# Substitutions in an antibody Fv against a bacterial minor tail protein

Target, a minor tail protein or one domain of it: MSNIKIKDPQALKDYVIEWEDWLDGDTIATSTWTAPAGITVENESSTQTTATIWLSGGTLGAEYALVNHIITAAGREQDQTLTIRIRSR

Starting antibody Fv: VH: QVQLQESGPGLVKPSQTLSLTCSFSGFSLSDEDFEVGWIRQPSGKGLEWLAHIDSDDKTDYNPSLKSRLTISKDTSKNQVSLKITSVTAADTAVYFCAHRSGDSLYRYYWGQGTLVTVSS VL: DIQMTQSTSSLSASVGDRVTITCRASQSVNGALNWYQQKPGKAVKLLIYYANNLQSGVPSRFSGSGSGTDYTLTISSLQQEDFATYFCQQIYVLVYTFGQGTKLEIK

Predicted structure:
């Protein structure tokens, strides 16, 4: 599964990062997202192994790098980047 | 660590189809999250982005060339290919492939490039 | 398309000089801008990704700055091996366009 995802500019859509393989039995304690200007973050959530962001808007043809930072129950920290490409279909 | 090598015909006659292949080592197209793109550079001129393909087979093409371009991947051969139909002298260039991980912040690794000359 | 302009096509400098190379976008590229070095007969080398991140293995004399439409590559103390052409690229909006390049010549 690619961390490069497509979004229609009119859609309100959720995107998920699966952290389970990196966690190797650890769990997510906190999850934060950093978003660039031009795309709207409607909501964020996480489970023990996943991080979710809800997005709306974006300029047709553009892309946005969304960085998810986690801190685990064991005290480890890591980033992953989700790339959202705005396309019409 | 990741290494890319372009392969092409060297010389192509006008009106024919140009086929290019990018081969990879240090990662697998079947196992990794990735994007691979093609860029070209005519002699003494600037760089022109052509196309890319990702691990989900999502593609984008330069609209000025889209009708002549096809990008594809072959995971069993660990290769990405670009075809350009109906070539002219304007297609003479050094062709590069470039790779990034799908979870990276635009960190691209480029191949050495391969020269393709379109001539009678 | 977003036009990427490097106003200087060629520039000469001496070893030890501080060199700046500029890149201007026709509209904001939201920090999605890379800098590359190209030497004759060599692969294109990534120097700076996403405006100001130094690529692994690139000497610390290279740095990137800027936002919106205006971006700068800086070489703090020029070395002989820095003779090359430098390109910016925006990766914000298709088509992913490049600046025309700045050729750096060492005296």

The site spans the target's N-terminal residues M1 to I4, a loop at P36 and A37, the stretch from T59 to A65, and the strand residues T81, T83, R85 and R87. Numbering runs sequentially along each chain, without an antibody numbering scheme.

All structures and binding effects here are model predictions, and experiments might disagree. Each step modifies the incumbent, the best design so far.

## Step 1: heavy-chain D56L and L105D

Problem. Heavy-chain D56 grazes target S2, and heavy-chain L105 grazes target A65 and T81. Is the D56L/L105D variant better, worse or the same?

Solution. Far worse in predicted binding, with no reliable pose. The faint original contacts do not explain this, and neither substitution can be singled out.

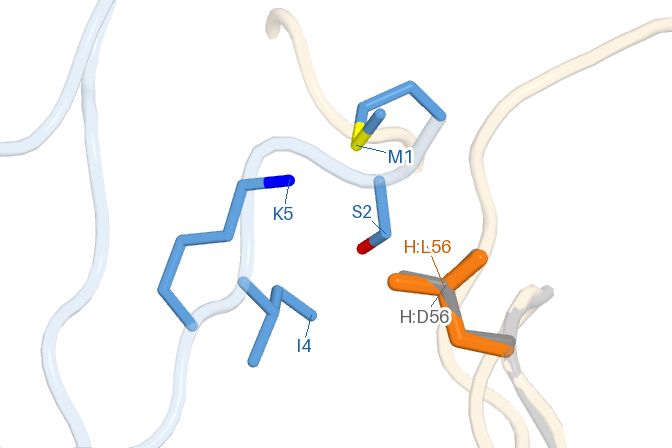
Heavy-chain D56L is overlaid on the incumbent's pose, with the old side chain gray, the new one orange, and target M1, S2, I4 and K5 blue. In every panel, a dashed line is a polar contact in that particular model; the text goes by what most predictions agree on, which may be fewer bonds.

## Step 2: heavy-chain L105Y and light-chain Y92W

Problem. Heavy-chain L105 makes little contact, whereas light-chain Y92 rests against target A62 and Y64 and hydrogen-bonds to Y64 and the E63 backbone. Should L105Y with Y92W bind worse than the incumbent?

Solution. Yes, it is expected to bind far worse, and its placement is uncertain. Either larger ring might crowd the interface.

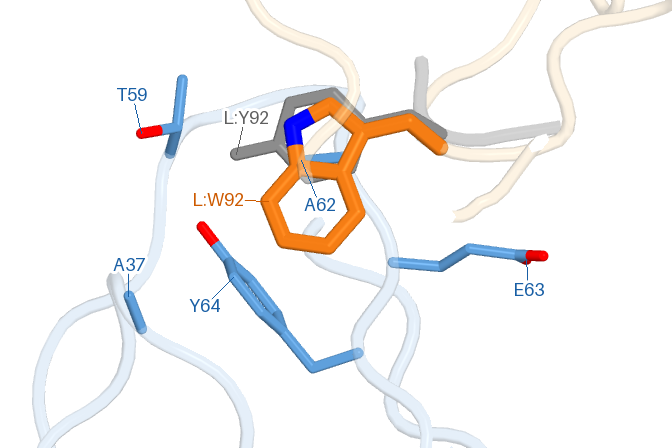
Light-chain Y92W is overlaid on the incumbent's pose near target A62, E63 and Y64.

## Step 3: light-chain I91R and L94T

Problem. Light-chain I91 brushes target E63, and light-chain L94 shares a backbone hydrogen bond with target G61. Is I91R with L94T at least as good as the incumbent?

Solution. No, predicted binding falls far short, and no convincing complex forms. Placing arginine near a glutamate does not guarantee a gain, though the threonine could also be responsible.

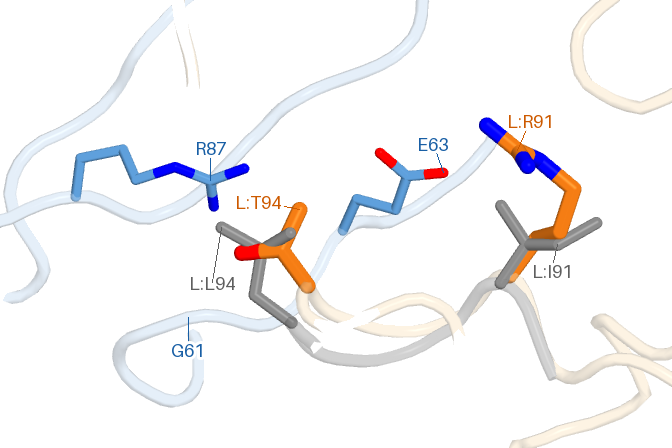
Light-chain I91R and L94T are overlaid on the incumbent's pose near target G61, E63 and R87.

## Step 4: light-chain Y92R

Problem. Light-chain Y92 lies against target A62 and Y64, bonding to Y64 and the E63 backbone. Does Y92R help or hurt?

Solution. It hurts predicted binding greatly, leaving no dependable pose. A flexible, charged side chain probably replaces the ring poorly against a methyl group and another tyrosine.

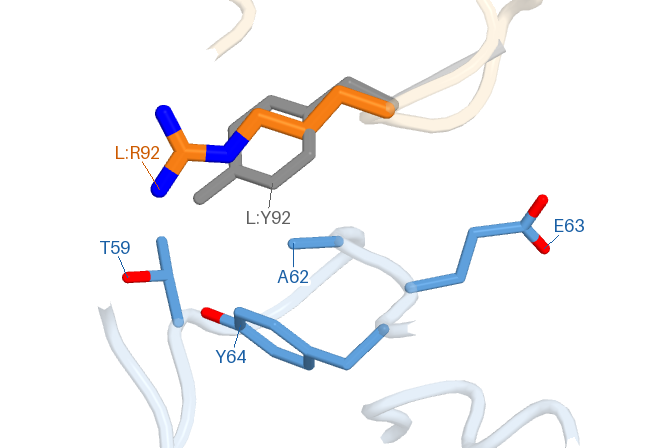
Light-chain Y92R is overlaid on the incumbent's pose near target T59, A62, E63 and Y64.

## Step 5: heavy-chain D33S and R100H

Problem. Heavy-chain D33 hydrogen-bonds to target S2 and the N3 backbone, while heavy-chain R100 sits near the like-charged target R85. Rate D33S with R100H: helpful, harmful or neutral?

Solution. Very harmful in the prediction, with no clear pose. Any relief of repulsion may be outweighed by losing the aspartate's bonds or the arginine's reach.

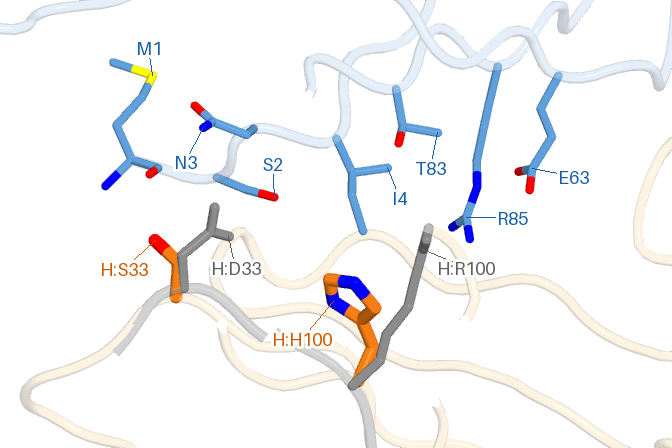
Heavy-chain D33S and R100H are overlaid on the incumbent's pose near target S2, N3, E63 and R85.

## Step 6: heavy-chain E35P and R100N

Problem. Heavy-chain E35 forms a salt bridge with target R85, which also lies close to heavy-chain R100. Do E35P and R100N weaken binding?

Solution. Yes, modelled binding is much weaker and the pose is unresolved. Proline cannot make the salt bridge and may distort the backbone, although R100N could contribute.

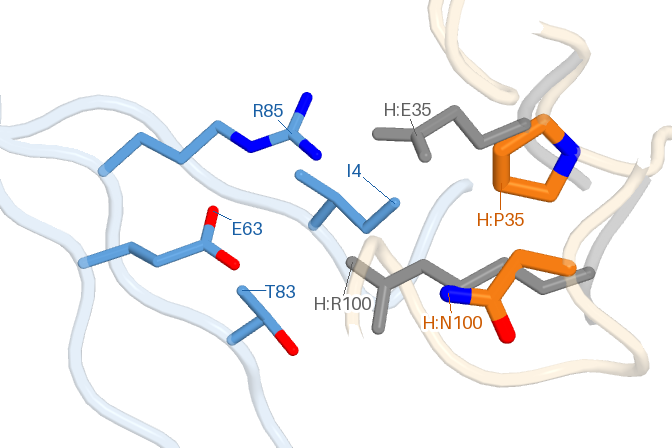
Heavy-chain E35P and R100N are overlaid on the incumbent's pose near target E63, T83 and R85.

## Step 7: heavy-chain D33N and G102F

Problem. Heavy-chain D33 bonds to target S2 and N3, while heavy-chain G102 scarcely reaches target N3, I4, T81 and T83. Is D33N with G102F better, worse or the same?

Solution. Far better in predicted binding, so this variant replaces the start as incumbent. Heavy-chain N33 hydrogen-bonds to the target backbone at M1 and N3, and heavy-chain F102 settles against target I4 and T83. Heavy-chain E32 and D56 gain bonds to target M1 and S2 respectively, while heavy-chain H52 loses its bond to target R85. Burial of nonpolar surface under the ring and a better hold on the N-terminus are both plausible causes.

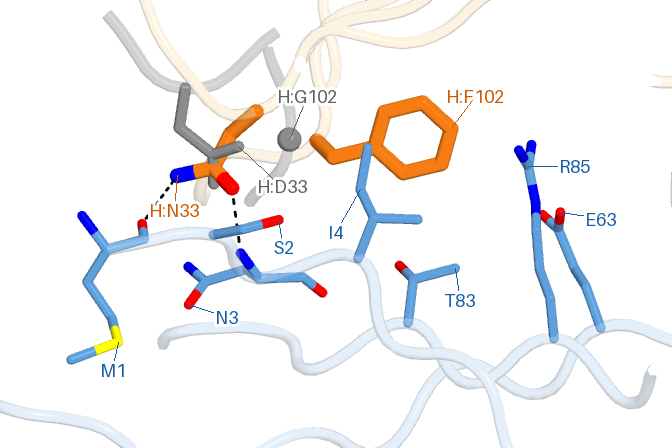
Heavy-chain D33N and G102F appear with target M1 to I4, T83 and R85.

## Step 8: heavy-chain N33F and S104D

Problem. Heavy-chain N33 bonds to the backbone of target M1 and N3, and heavy-chain S104 skims target Q78 and D79. Should N33F with S104D bind worse than the incumbent?

Solution. Yes, far worse by prediction, with no trustworthy pose. Phenylalanine lacks the amide's hydrogen-bonding groups, and the new aspartate may repel target D79.

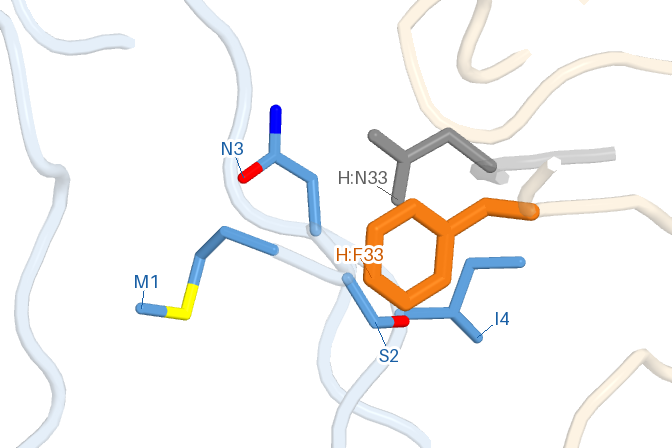
Heavy-chain N33F is overlaid on the incumbent's pose near target M1 to I4.

## Step 9: light-chain V93L

Problem. Light-chain V93 sits against target G61 and A62. Does V93L meet the bar set by the incumbent?

Solution. Yes, it surpasses it in predicted binding and is carried forward. Leucine touches the same two residues, and heavy-chain F102 gains a backbone hydrogen bond to target N3. The longer side chain may cover these small residues more snugly.

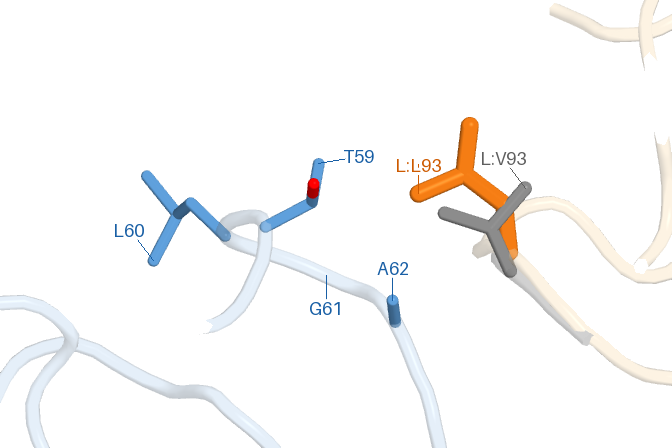
Light-chain V93L appears with target T59, L60, G61 and A62.

## Step 10: heavy-chain N33G

Problem. Heavy-chain N33 lies against target S2 and N3 and bonds to the M1 and N3 backbone. Does N33G help or hurt?

Solution. It hurts predicted binding. Glycine makes no lasting contact, and the bonds from heavy-chain F102 to target N3 and light-chain Y50 to target E63 disappear. New contacts from heavy-chain F102, L105 and Y106 apparently cannot compensate, suggesting that the polar side chain helps anchor the target's N-terminus.

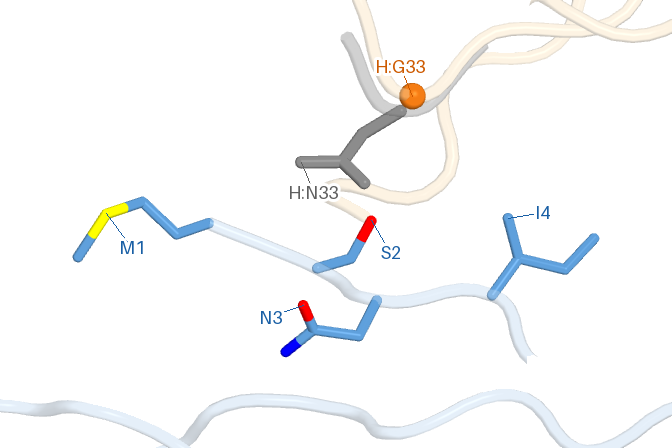
Heavy-chain N33G appears with target M1 to I4.

## Step 11: heavy-chain D56T and F102A

Problem. Heavy-chain D56 hydrogen-bonds to target S2, while heavy-chain F102 covers target I4 and T83 and bonds through its backbone to N3. Rate D56T with F102A: helpful, harmful or neutral?

Solution. Very harmful to computed binding, with no settled pose. The cause could be the missing ring, a disrupted bond to target S2, or both.

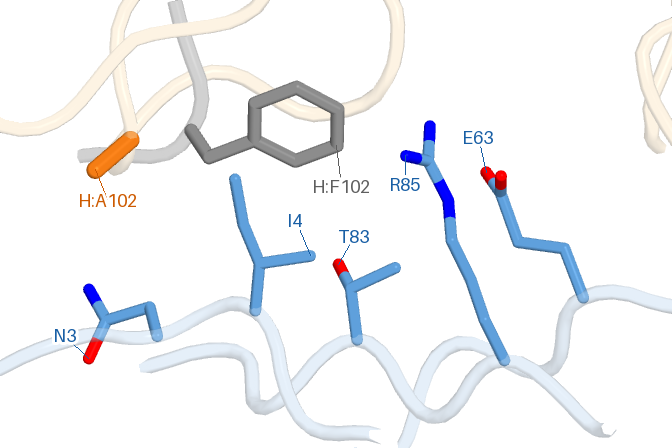
Heavy-chain F102A is overlaid on the incumbent's pose near target N3, I4, T83 and R85.

## Step 12: heavy-chain E32P and light-chain V95P

Problem. Heavy-chain E32 touches target M1 and bonds to its backbone, while light-chain V95 has no persistent target contact. Do E32P and V95P weaken binding?

Solution. No, they strengthen predicted binding, and both join the incumbent. Heavy-chain P32 only grazes target M1, and light-chain P95 makes no steady contact. Heavy-chain F102 now reaches target R85 but loses its bond to target N3. Target E63 gains a bond from heavy-chain Y106 and loses one from light-chain Y50. Proline restricts backbone motion, so either substitution may favor a useful loop shape.

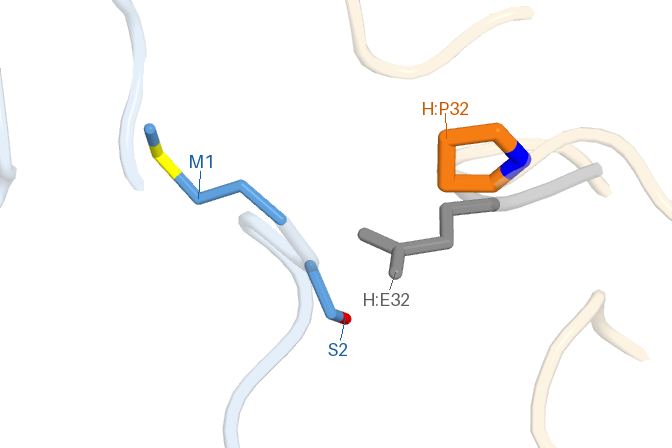
Heavy-chain E32P appears with target M1 and S2.

## Step 13: heavy-chain D60S

Problem. Heavy-chain D60 forms a salt bridge with target R87. Is D60S better than the incumbent, worse or the same?

Solution. Far worse in modelled binding, with no reliable placement. Serine is short and neutral, so this lone substitution suggests that the charge pair is an important anchor.

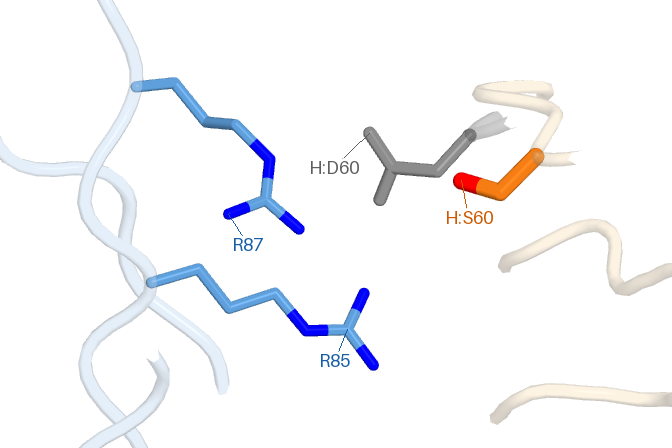
Heavy-chain D60S appears with target R85 and R87.

## Step 14: heavy-chain Y106H and light-chain Y92N

Problem. Heavy-chain Y106 touches and hydrogen-bonds to target E63, while light-chain Y92 engages target A62, E63 and Y64. Should Y106H with Y92N bind worse than the incumbent?

Solution. Yes, it is predicted to bind worse. Heavy-chain H106 merely brushes target T81, and light-chain N92 keeps only the backbone bond to target E63. Light-chain Y50 picks up target E63 and A65, but heavy-chain F102 and light-chain Y96 release target R85. The smaller side chains probably lack the tyrosines' reach and packing surface, though their separate costs are unknown.

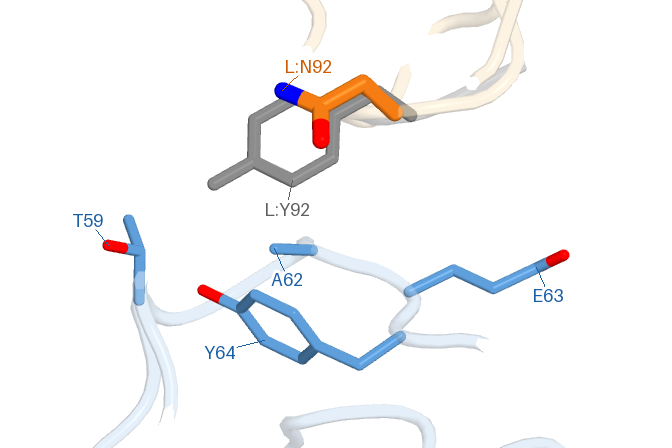
Light-chain Y92N appears with target T59, A62, E63 and Y64.

## Step 15: light-chain N30L

Problem. Light-chain N30 hydrogen-bonds to the backbone of target A37. Is N30L at least as good as the incumbent?

Solution. Yes, it roughly matches it in predicted binding, so the incumbent stays. Leucine lies against target A37 and Y64, apparently trading a hydrogen bond for packing of similar value.

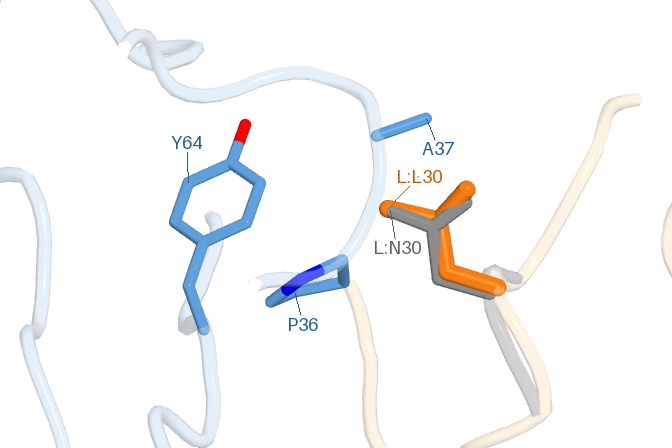
Light-chain N30L appears with target P36, A37 and Y64.

## Step 16: heavy-chain Y106N and light-chain L94N

Problem. Heavy-chain Y106 bonds to target E63, and light-chain L94 pairs backbone to backbone with target G61. Do Y106N and L94N help or hurt?

Solution. They hurt predicted binding severely, and no credible pose emerges. Heavy-chain N106 may be too short to reach target E63. Light-chain N94 could still make a backbone bond, but might alter the loop that presents it.

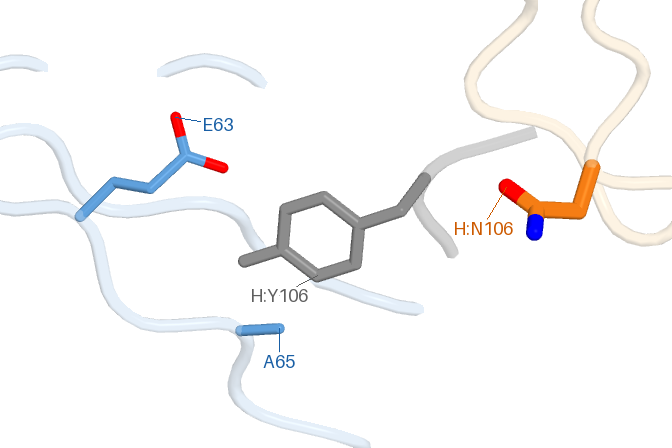
Heavy-chain Y106N is overlaid on the incumbent's pose near target E63 and A65.

## Step 17: heavy-chain N33D and F102G

Problem. Heavy-chain N33 holds target M1 to N3, and heavy-chain F102 covers target I4, T83 and R85. Rate N33D with F102G: helpful, harmful or neutral?

Solution. About neutral for predicted binding, and the incumbent stays. Heavy-chain D33 bonds to target S2 and the N3 backbone, while heavy-chain G102 makes little contact. Heavy-chain H52, R100 and D103 gain contacts with target R85, T83 and N3 respectively. Lost are the salt bridge from heavy-chain R100 to target E63 and the bonds from heavy-chain D56 to target S2 and light-chain Y96 to target R85.

This reverses step 7 without giving back its large predicted gain. The substitutions kept since then may support an alternative set of contacts, making the pair's value depend on its background.

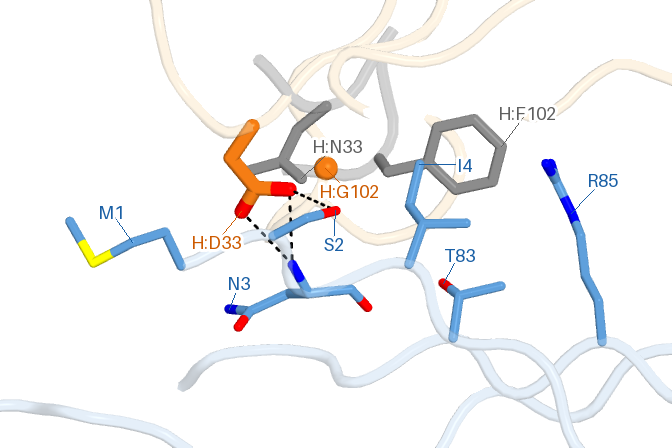
Heavy-chain N33D and F102G appear with target M1 to I4, T83 and R85.

## The overall best design

The incumbent from step 12 carries heavy-chain E32P, D33N and G102F with light-chain V93L and V95P. It is predicted to bind far better than the start, through a confidently modelled interface.

Its sequence: VH: QVQLQESGPGLVKPSQTLSLTCSFSGFSLSDPNFEVGWIRQPSGKGLEWLAHIDSDDKTDYNPSLKSRLTISKDTSKNQVSLKITSVTAADTAVYFCAHRSFDSLYRYYWGQGTLVTVSS VL: DIQMTQSTSSLSASVGDRVTITCRASQSVNGALNWYQQKPGKAVKLLIYYANNLQSGVPSRFSGSGSGTDYTLTISSLQQEDFATYFCQQIYLLPYTFGQGTKLEIK

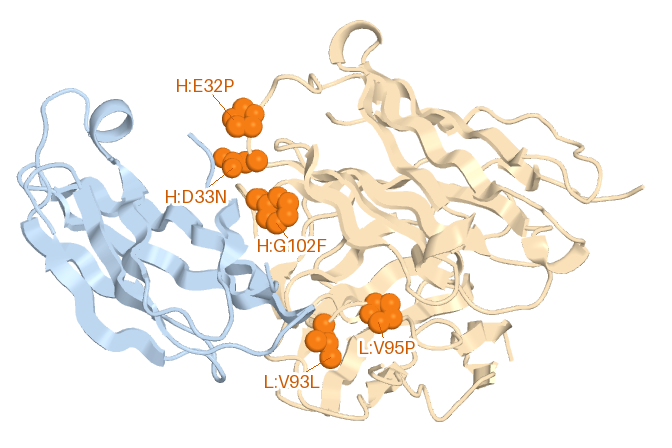
The final complex shows the target in pale blue and the binder in pale orange, with side chains that differ from the start as orange spheres.

## What this target wants

The predictions favor acidic partners for the target's arginines: heavy-chain D60 for R87 and, on less direct evidence, heavy-chain E35 for R85.

Along target G61 to Y64, they favor tyrosine at light-chain 92, leucine over valine at light-chain 93, and backbone bonds from light-chain 92 and 94. Heavy-chain R100 and Y106 and light-chain Y96 supply long polar side chains around target E63. Light-chain 30 accepts either asparagine or leucine.

At the target's N-terminus, they favor asparagine or aspartate at heavy-chain 33. Phenylalanine at heavy-chain 102 suits target I4 and T83 alongside heavy-chain N33, but the heavy-chain D33/G102 pair does about as well once the other retained substitutions are present. Prolines at heavy-chain 32 and light-chain 95 are favored together, perhaps for loop shape.

The clearest predicted liabilities are serine in place of the acid at heavy-chain 60, arginine at light-chain 92 and glycine at heavy-chain 33. Replacing heavy-chain D56, R100, L105 or Y106, or light-chain L94, also looks risky, although that evidence comes only from paired substitutions.